# An antibody Fv at the surface of a STAS-like domain

The starting design is an antibody Fv that rests loops from both its heavy chain (HC) and light chain (LC) against a bacterial STAS-like domain-containing protein.

Target sequence: MITVHLVLPKDSSGIAGYQFGKGIYTEQVEPKYLNKSEELTIVFPDFIERVASSFVQGFFSILIEEIGYEEVKKRVNVKMKNNQLVTLFWDRLY

Starting design: VH: QVQLVQSGAEVKKPGASVKVSCKAFGYTSIEDQNHWVRQAPGQGLEWVGWIIPLFGKTNYAQKFQGRVTMTRDTSISTAYMELSRLRSDDTAVYYCARKRFGDDFIDIWGQGTMVTVSS VL: DIQMTQSPSSVSASVGDRVTIACRASESVWIELNWYQQRPGKAPQLLIYAVSTLYSGVPSRFSGSGSGTDFTLTINSLQPEDFATYYCQQNESSDVTFGGGTKLEIK

This is the structural model for those sequences.
Amino acid sequence: MITVHLVLPKDSSGIAGYQFGKGIYTEQVEPKYLNKSEELTIVFPDFIERVASSFVQGFFSILIEEIGYEEVKKRVNVKMKNNQLVTLFWDRLY
Amino acid sequence: QVQLVQSGAEVKKPGASVKVSCKAFGYTSIEDQNHWVRQAPGQGLEWVGWIIPLFGKTNYAQKFQGRVTMTRDTSISTAYMELSRLRSDDTAVYYCARKRFGDDFIDIWGQGTMVTVSS
Amino acid sequence: DIQMTQSPSSVSASVGDRVTIACRASESVWIELNWYQQRPGKAPQLLIYAVSTLYSGVPSRFSGSGSGTDFTLTINSLQPEDFATYYCQQNESSDVTFGGGTKLEIK
């Protein structure tokens, strides 16, 4: 299992943007997640309370291309401020 | 350059069903959300739901749960909305609309399909 | 469901006027707030997304502002083609909702 703690700007409790999400993945996750058959855990800072669909979709765009939507949902665990936000996060991928 | 073209007007009796089609031309992705929004004569916009063609995943407004079914045929870039057990207050123009994967807004709308329910 | 309330329901104004239209959400929608224009007999068209970002090809006389629950669409120097109904729409919750619309009539 690979665990990545995201580093995000502290000036907002919300994140949005396809290219921003994609950039966070390529910069912070991709270099550490080389064996795509392993489970991946993504930890968001507790100050994040809102995530737009554009961010989620950009963030996973490369991984979806490589392993598909179903495998992303299967292998990736997301930790956020609370379980409600985690549920909403996954709803925003689709 | 992207265009959504809907099927023609329908006249139905109460209790019947209607199936409206929405064919996409130009750049579209099966990952995009296909939304359906209706507008009764002289009224505002009312969201019915969406489908993502890639998986056939749907999300329906609570008001339409149990009466609406959204489907797709990705081989012809077409989405469908079927509304059953029609009643007179289902008379409306039904729009299909696209929200691109990666966007937080609907950017393209079809021309609308008038569905009239009368006895 | 997040309820979207628009005011006024209609407004009459003259060419060249500045018009403002309000939209209030029953709970915070953060920046997930869009505006659509619907000309008579036409499908809606995207005008503004993310509160204040003009969609491609939209004239600069349109602007959006607000945050959280309270949002405003402004049309500076109203033109004859701006005769339309305007809808706000939230995308924060999984269920999409629209405001009731504001009909703009040109005197």

Numbering is sequential along each chain, and residues without an HC or LC prefix belong to the target. All structures and binding effects described here come from computational prediction, not from experiments.

HC Glu31, Ile52, Leu54, Phe55 and Lys57 cover the target's Tyr69 and Tyr94. HC Phe101 lies against Tyr18, Gln57 and Tyr69, while HC Asp104 hydrogen-bonds to Ser53 and Ser54. LC Trp30 rests on Gly14, Ile15, Arg50 and Ala52, and LC Glu92 forms salt bridges with Arg50 and Arg92.

## Around Arg50 and Arg92

What happens when LC Glu92Asp shortens that acidic side chain? Predicted affinity is higher. Aspartate gives up the salt bridge to Arg92 but keeps the one to Arg50 and the backbone hydrogen bond to Arg92. LC Ser28 also gains a backbone hydrogen bond to Arg50, so the shorter acid may help the loops settle around this arginine. The mutant becomes the parent sequence, the best so far and the basis for further replacements.

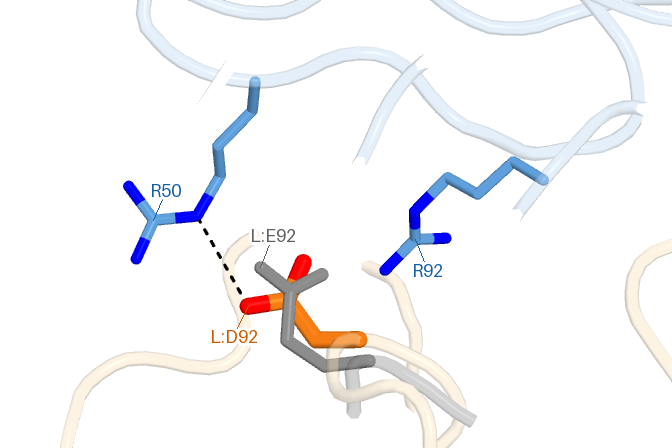
LC Glu92Asp beside Arg50 and Arg92, with the old side chain gray, the new one orange and target residues blue. The close-ups each come from a single predicted structure, whose polar contacts are dashed; the discussion ignores those that don't recur across predictions.

How does shortening its neighbor, LC Asn91Ser, fare? It is predicted to diminish binding. Asparagine only grazes Arg92, and serine has no lasting target contact, a difference too small to explain much. The parent sequence stays.

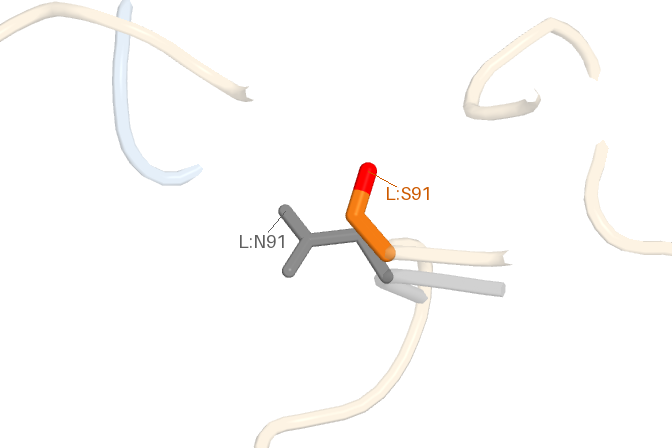
LC Asn91Ser, with no target residue near enough to be drawn.

What follows from HC Glu31Ile with LC Trp30Gln? The modelled interface deteriorates sharply, and the Fv can no longer be placed reliably. In the parent sequence, HC Glu31 now touches and hydrogen-bonds to Tyr94, while LC Trp30 spans Gly14, Ile15, Ala16 and Arg50. Glutamine probably cannot replace that broad ring, but isoleucine also removes a hydrogen-bonding group, so either could be responsible. Neither is kept.

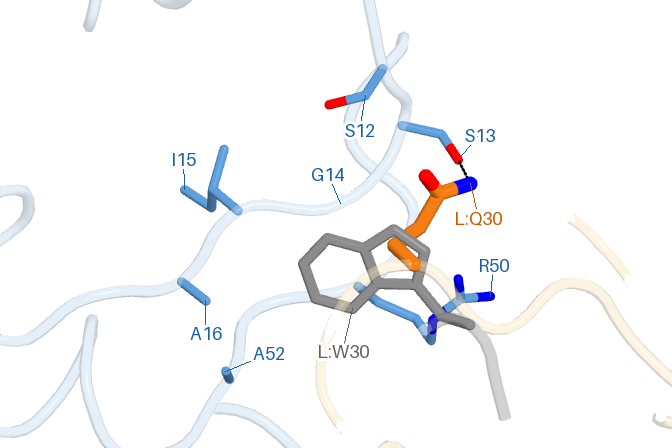
LC Trp30Gln beside the target's Ser12 to Ala16 stretch, Arg50 and Ala52.

What if LC Asp92Tyr and LC Ser93Trp bring aromatic rings to the arginines? The pair is predicted to be deleterious and is dropped. Tyrosine keeps the backbone bond to Arg92 but trades the Arg50 salt bridge for packing. Tryptophan finds no stable partner where serine brushed Arg92. LC Ser28 loses its backbone bond to Arg50, and LC Trp30 exchanges Ala16 for Ala52. The lost charge pairing is a plausible cause.

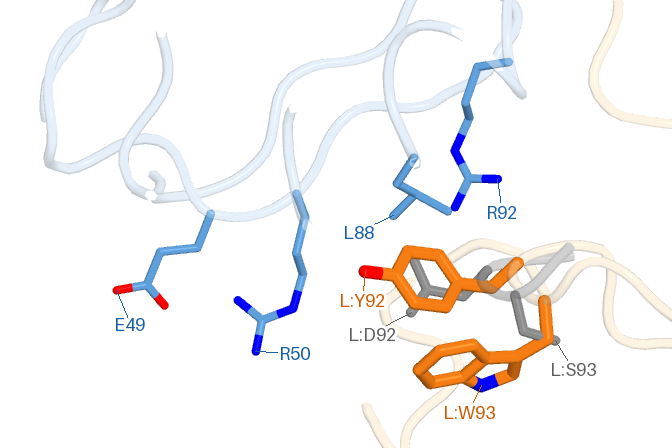
LC Asp92Tyr and LC Ser93Trp with Glu49, Arg50, Leu88 and Arg92.

## The Tyr69 and Tyr94 patch, and Ala52

How does the target receive a charge reversal, HC Glu31Lys, together with HC Leu54Ile? The modelled interface improves. Both old side chains lean on Tyr94, whereas both new ones lean on Tyr69. Lysine forgoes glutamate's hydrogen bond to Tyr94 and forms a salt bridge with Glu65. Its long stem and positive tip seem suited to a ring beside an acid, though the replacements cannot be credited separately. Both enter the parent sequence.

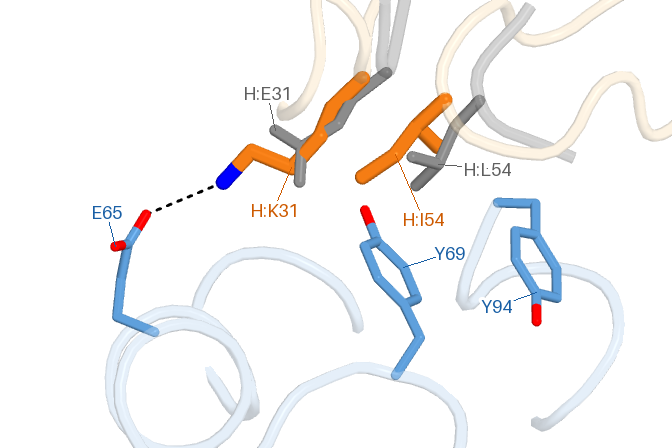
HC Glu31Lys and HC Leu54Ile with Glu65, Tyr69 and Tyr94.

What do two leucines, HC Ile52Leu and LC Glu32Leu, do? They are predicted to boost binding, and both are carried forward. HC Leu52 retains the contact with Tyr94. LC Leu32 settles against Ala52, where glutamate only skimmed Ala52, Ser53 and Arg92, and HC Phe101 now reaches Ile64. A nonpolar side chain plausibly suits alanine's methyl group better than a charged one does, although the HC replacement may contribute too.

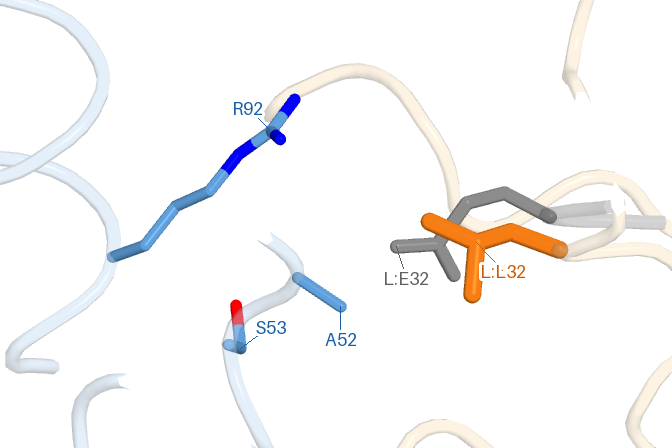
LC Glu32Leu with Ala52, Ser53 and Arg92.

## The HC CDR2 and CDR3 loops

What comes of trimming side chains with HC Lys57Gly and HC Phe101Leu? Predicted affinity is much lower, so the parent sequence stands. Glycine loses lysine's contact with Tyr94, and leucine holds Gln57 but lets go of Tyr18 and Ile64. HC Lys31 and HC Ile54 also leave Tyr69, and HC Asp104 stops packing against Ser54, suggesting a loosening across the interface.

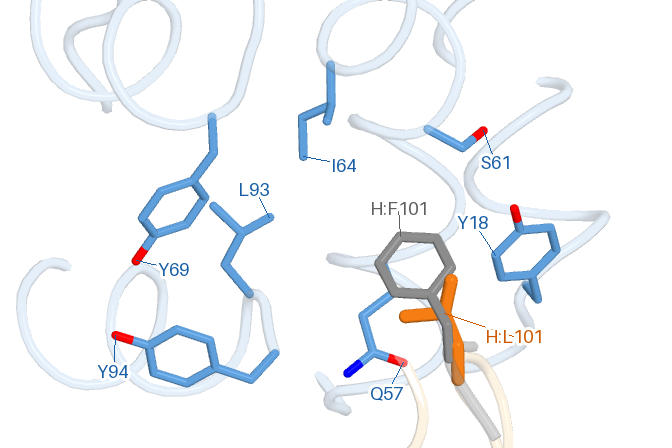
HC Phe101Leu among target residues including Tyr18, Gln57 and Ile64.

And if HC Phe101Tyr is combined with HC Asp104His? This mutant is predicted to be strongly deleterious and is set aside. Tyrosine keeps Tyr18 and Gln57 but swaps Ile64 for Tyr94. Histidine preserves the hydrogen bonds to Ser54 and adds packing with Ala52 and Ser53. However, HC Lys31 abandons Glu65 and Tyr69 for Tyr94, and HC Gln33 loses its hydrogen bond to the Tyr94 backbone. The larger side chains may gain local contacts at the expense of the wider fit.

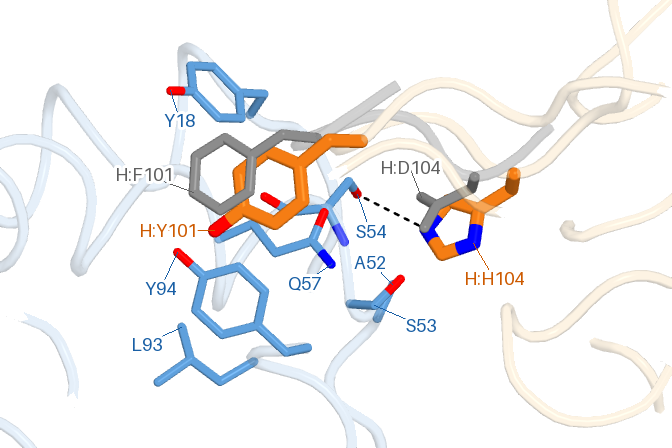
HC Phe101Tyr and HC Asp104His with target residues including Tyr18, Ser54, Gln57 and Tyr94.

Where do HC Phe55Pro and LC Ser93Asn lead? Together they are predicted to be roughly neutral. Proline meets Tyr69 and Tyr94 as phenylalanine does, and asparagine, like serine, hardly reaches Arg92. HC Phe101 gains Ser61, while HC Lys31 and HC Ile54 lose Tyr69. An aromatic ring thus seems dispensable at HC position 55, but the parent sequence is unchanged.

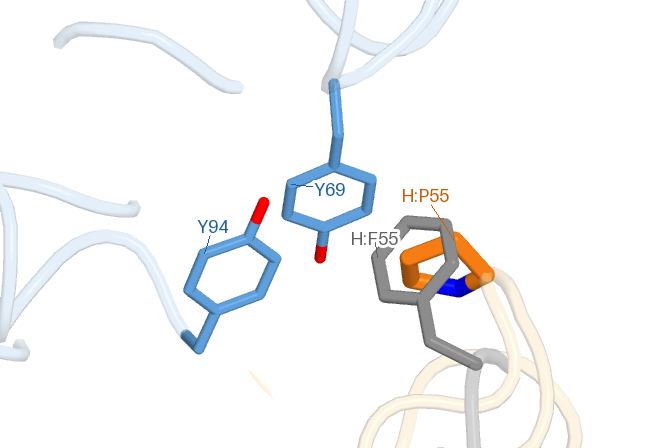
HC Phe55Pro with Tyr69 and Tyr94.

What about HC Phe55Met with HC Phe101Glu? Predicted affinity is far lower, and neither is adopted. Methionine maintains contact with Tyr69 and Tyr94, while glutamate keeps Tyr18 and Gln57 but misses Ile64. Putting a charge in partly nonpolar surroundings is a likely cost, though it is not tested alone.

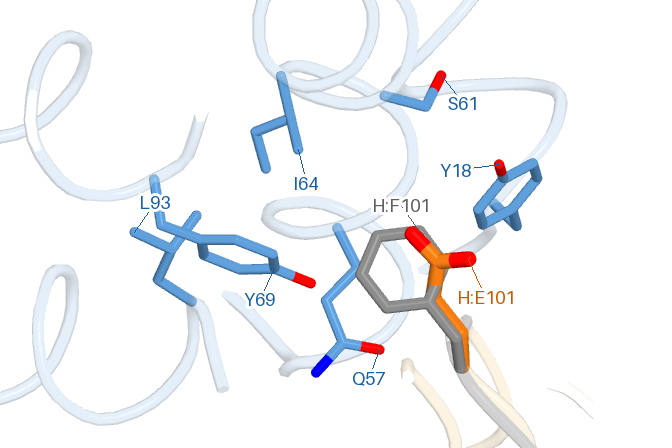
HC Phe101Glu near target residues including Tyr18, Gln57, Ser61 and Ile64.

How do HC Ile54Pro and LC Ser93Ile compare with the parent sequence? The modelled interface deteriorates, and they are discarded. Proline scarcely reaches Tyr69, against which isoleucine was seated. LC position 93 remains marginal to Arg92, and HC Phe101 picks up Ser61. Thinner packing or proline's backbone constraint could account for the result.

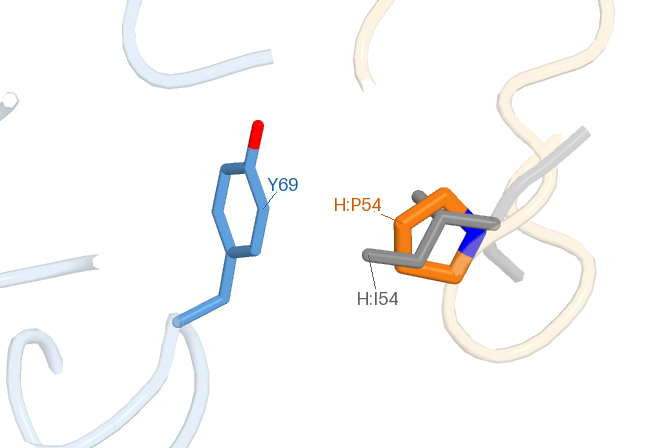
HC Ile54Pro beside Tyr69.

## The helical surface from Ser54 to Glu65

What happens when HC Lys31Met and HC Asp104Thr each remove a charge? They are predicted to diminish binding greatly, leaving no trustworthy placement of the Fv. In the parent sequence, which is retained, lysine pairs with Glu65 and lies against Tyr69, while aspartate hydrogen-bonds to the backbone and side chain of Ser54. Methionine cannot form a salt bridge, and threonine may be a poor substitute for a carboxylate, so either loss could matter.

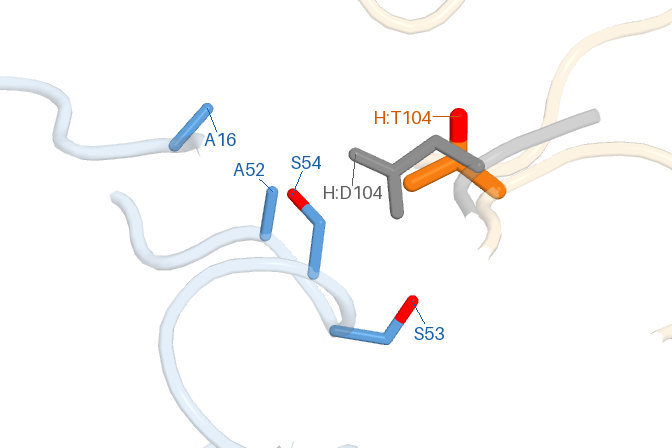
HC Asp104Thr with Ala16, Ala52, Ser53 and Ser54.

What is the effect of HC Phe101Tyr alongside LC Ser28Asp? Predicted affinity is lower, and the pair is left behind. Aspartate makes a salt bridge with Arg50, which serine now only brushes. Tyrosine keeps Tyr18 and Gln57 and adds a hydrogen bond to the Gln57 backbone. Yet it loses Ile64, and HC Ile54 loses Tyr69, so the new polar contacts apparently do not repay the lost packing.

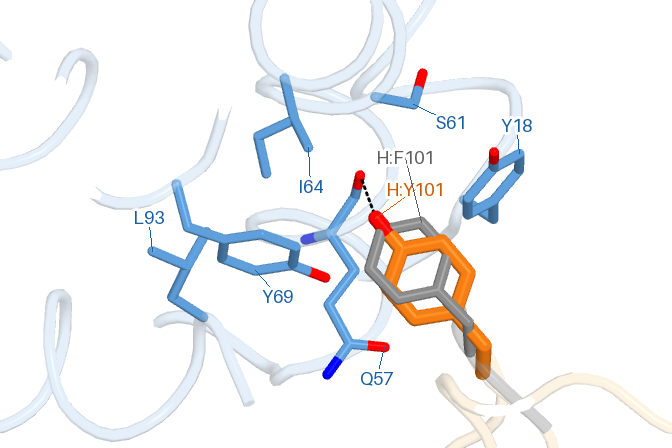
HC Phe101Tyr with target residues including Tyr18, Gln57, Ile64 and Tyr69.

## HC CDR2 beside Tyr94

How does this loop respond to HC Leu52Val with HC Ile54Met? The combination is predicted to be deleterious and is not retained. Methionine still meets Tyr69, but the shorter valine nearly loses Tyr94, and HC Phe101 parts from Ile64. Reach at HC position 52 may therefore matter, although methionine could share the blame.

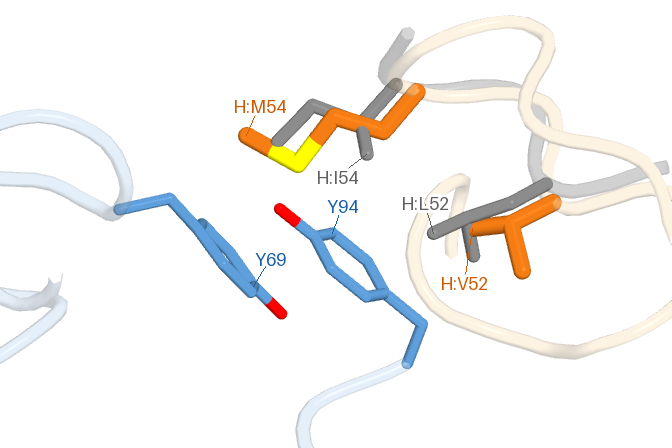
HC Leu52Val and HC Ile54Met with Tyr69 and Tyr94.

What does exchanging one basic residue for another, HC Lys57Arg, do? Predicted affinity is about the same. Both side chains lie against Tyr94, suggesting that either long stem can serve. The parent sequence keeps lysine.

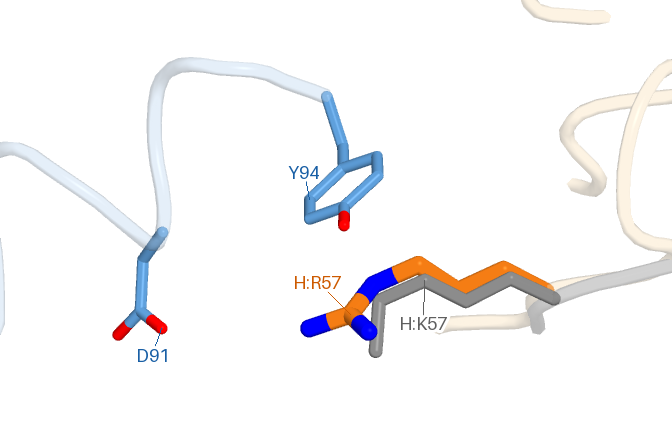
HC Lys57Arg with Asp91 and Tyr94.

## The interface as a whole

The best design carries HC Glu31Lys, HC Ile52Leu, HC Leu54Ile, LC Glu32Leu and LC Glu92Asp. Its predicted affinity is much higher than that of the starting design, and its interface is modelled with confidence.

Final design: VH: QVQLVQSGAEVKKPGASVKVSCKAFGYTSIKDQNHWVRQAPGQGLEWVGWILPIFGKTNYAQKFQGRVTMTRDTSISTAYMELSRLRSDDTAVYYCARKRFGDDFIDIWGQGTMVTVSS VL: DIQMTQSPSSVSASVGDRVTIACRASESVWILLNWYQQRPGKAPQLLIYAVSTLYSGVPSRFSGSGSGTDFTLTINSLQPEDFATYYCQQNDSSDVTFGGGTKLEIK

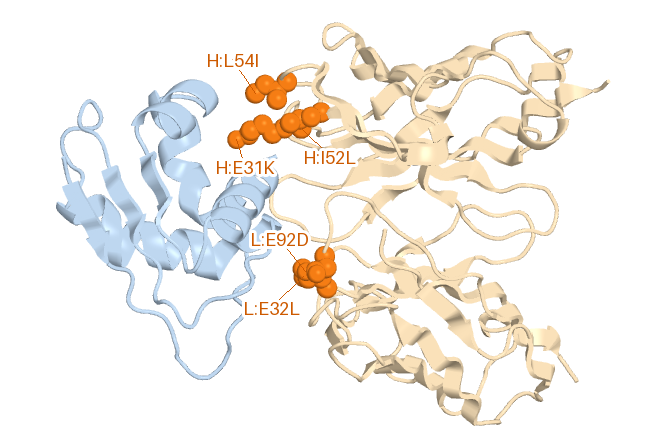
The final complex, with the target pale blue, the binder pale orange and side chains that differ from the start as orange spheres.

On the HC, the predictions favor phenylalanine at 101 against the target's Tyr18, Gln57 and Ile64, aspartate at 104 bonded to Ser54, and lysine at 31 paired with Glu65. Around Tyr69 and Tyr94 they favor nonpolar side chains with enough reach, as in HC Leu52 and HC Ile54. HC Gln33 and the HC Gly102 backbone add hydrogen bonds, while HC positions 55 and 57 appear to allow some variety.

On the LC, they favor a broad tryptophan at 30 over the target's Gly14 to Ala16 loop, leucine at 32 against Ala52, and a short acid at 92 facing Arg50, with asparagine retained at 91.

Most replacements come in pairs, so these preferences are largely inferences. With that caution, the predictions argue against shrinking HC Phe101 or making it polar, replacing LC Trp30 or HC Asp104, removing the charges that face Glu65 and Arg50, and adding polar contacts at the cost of existing packing.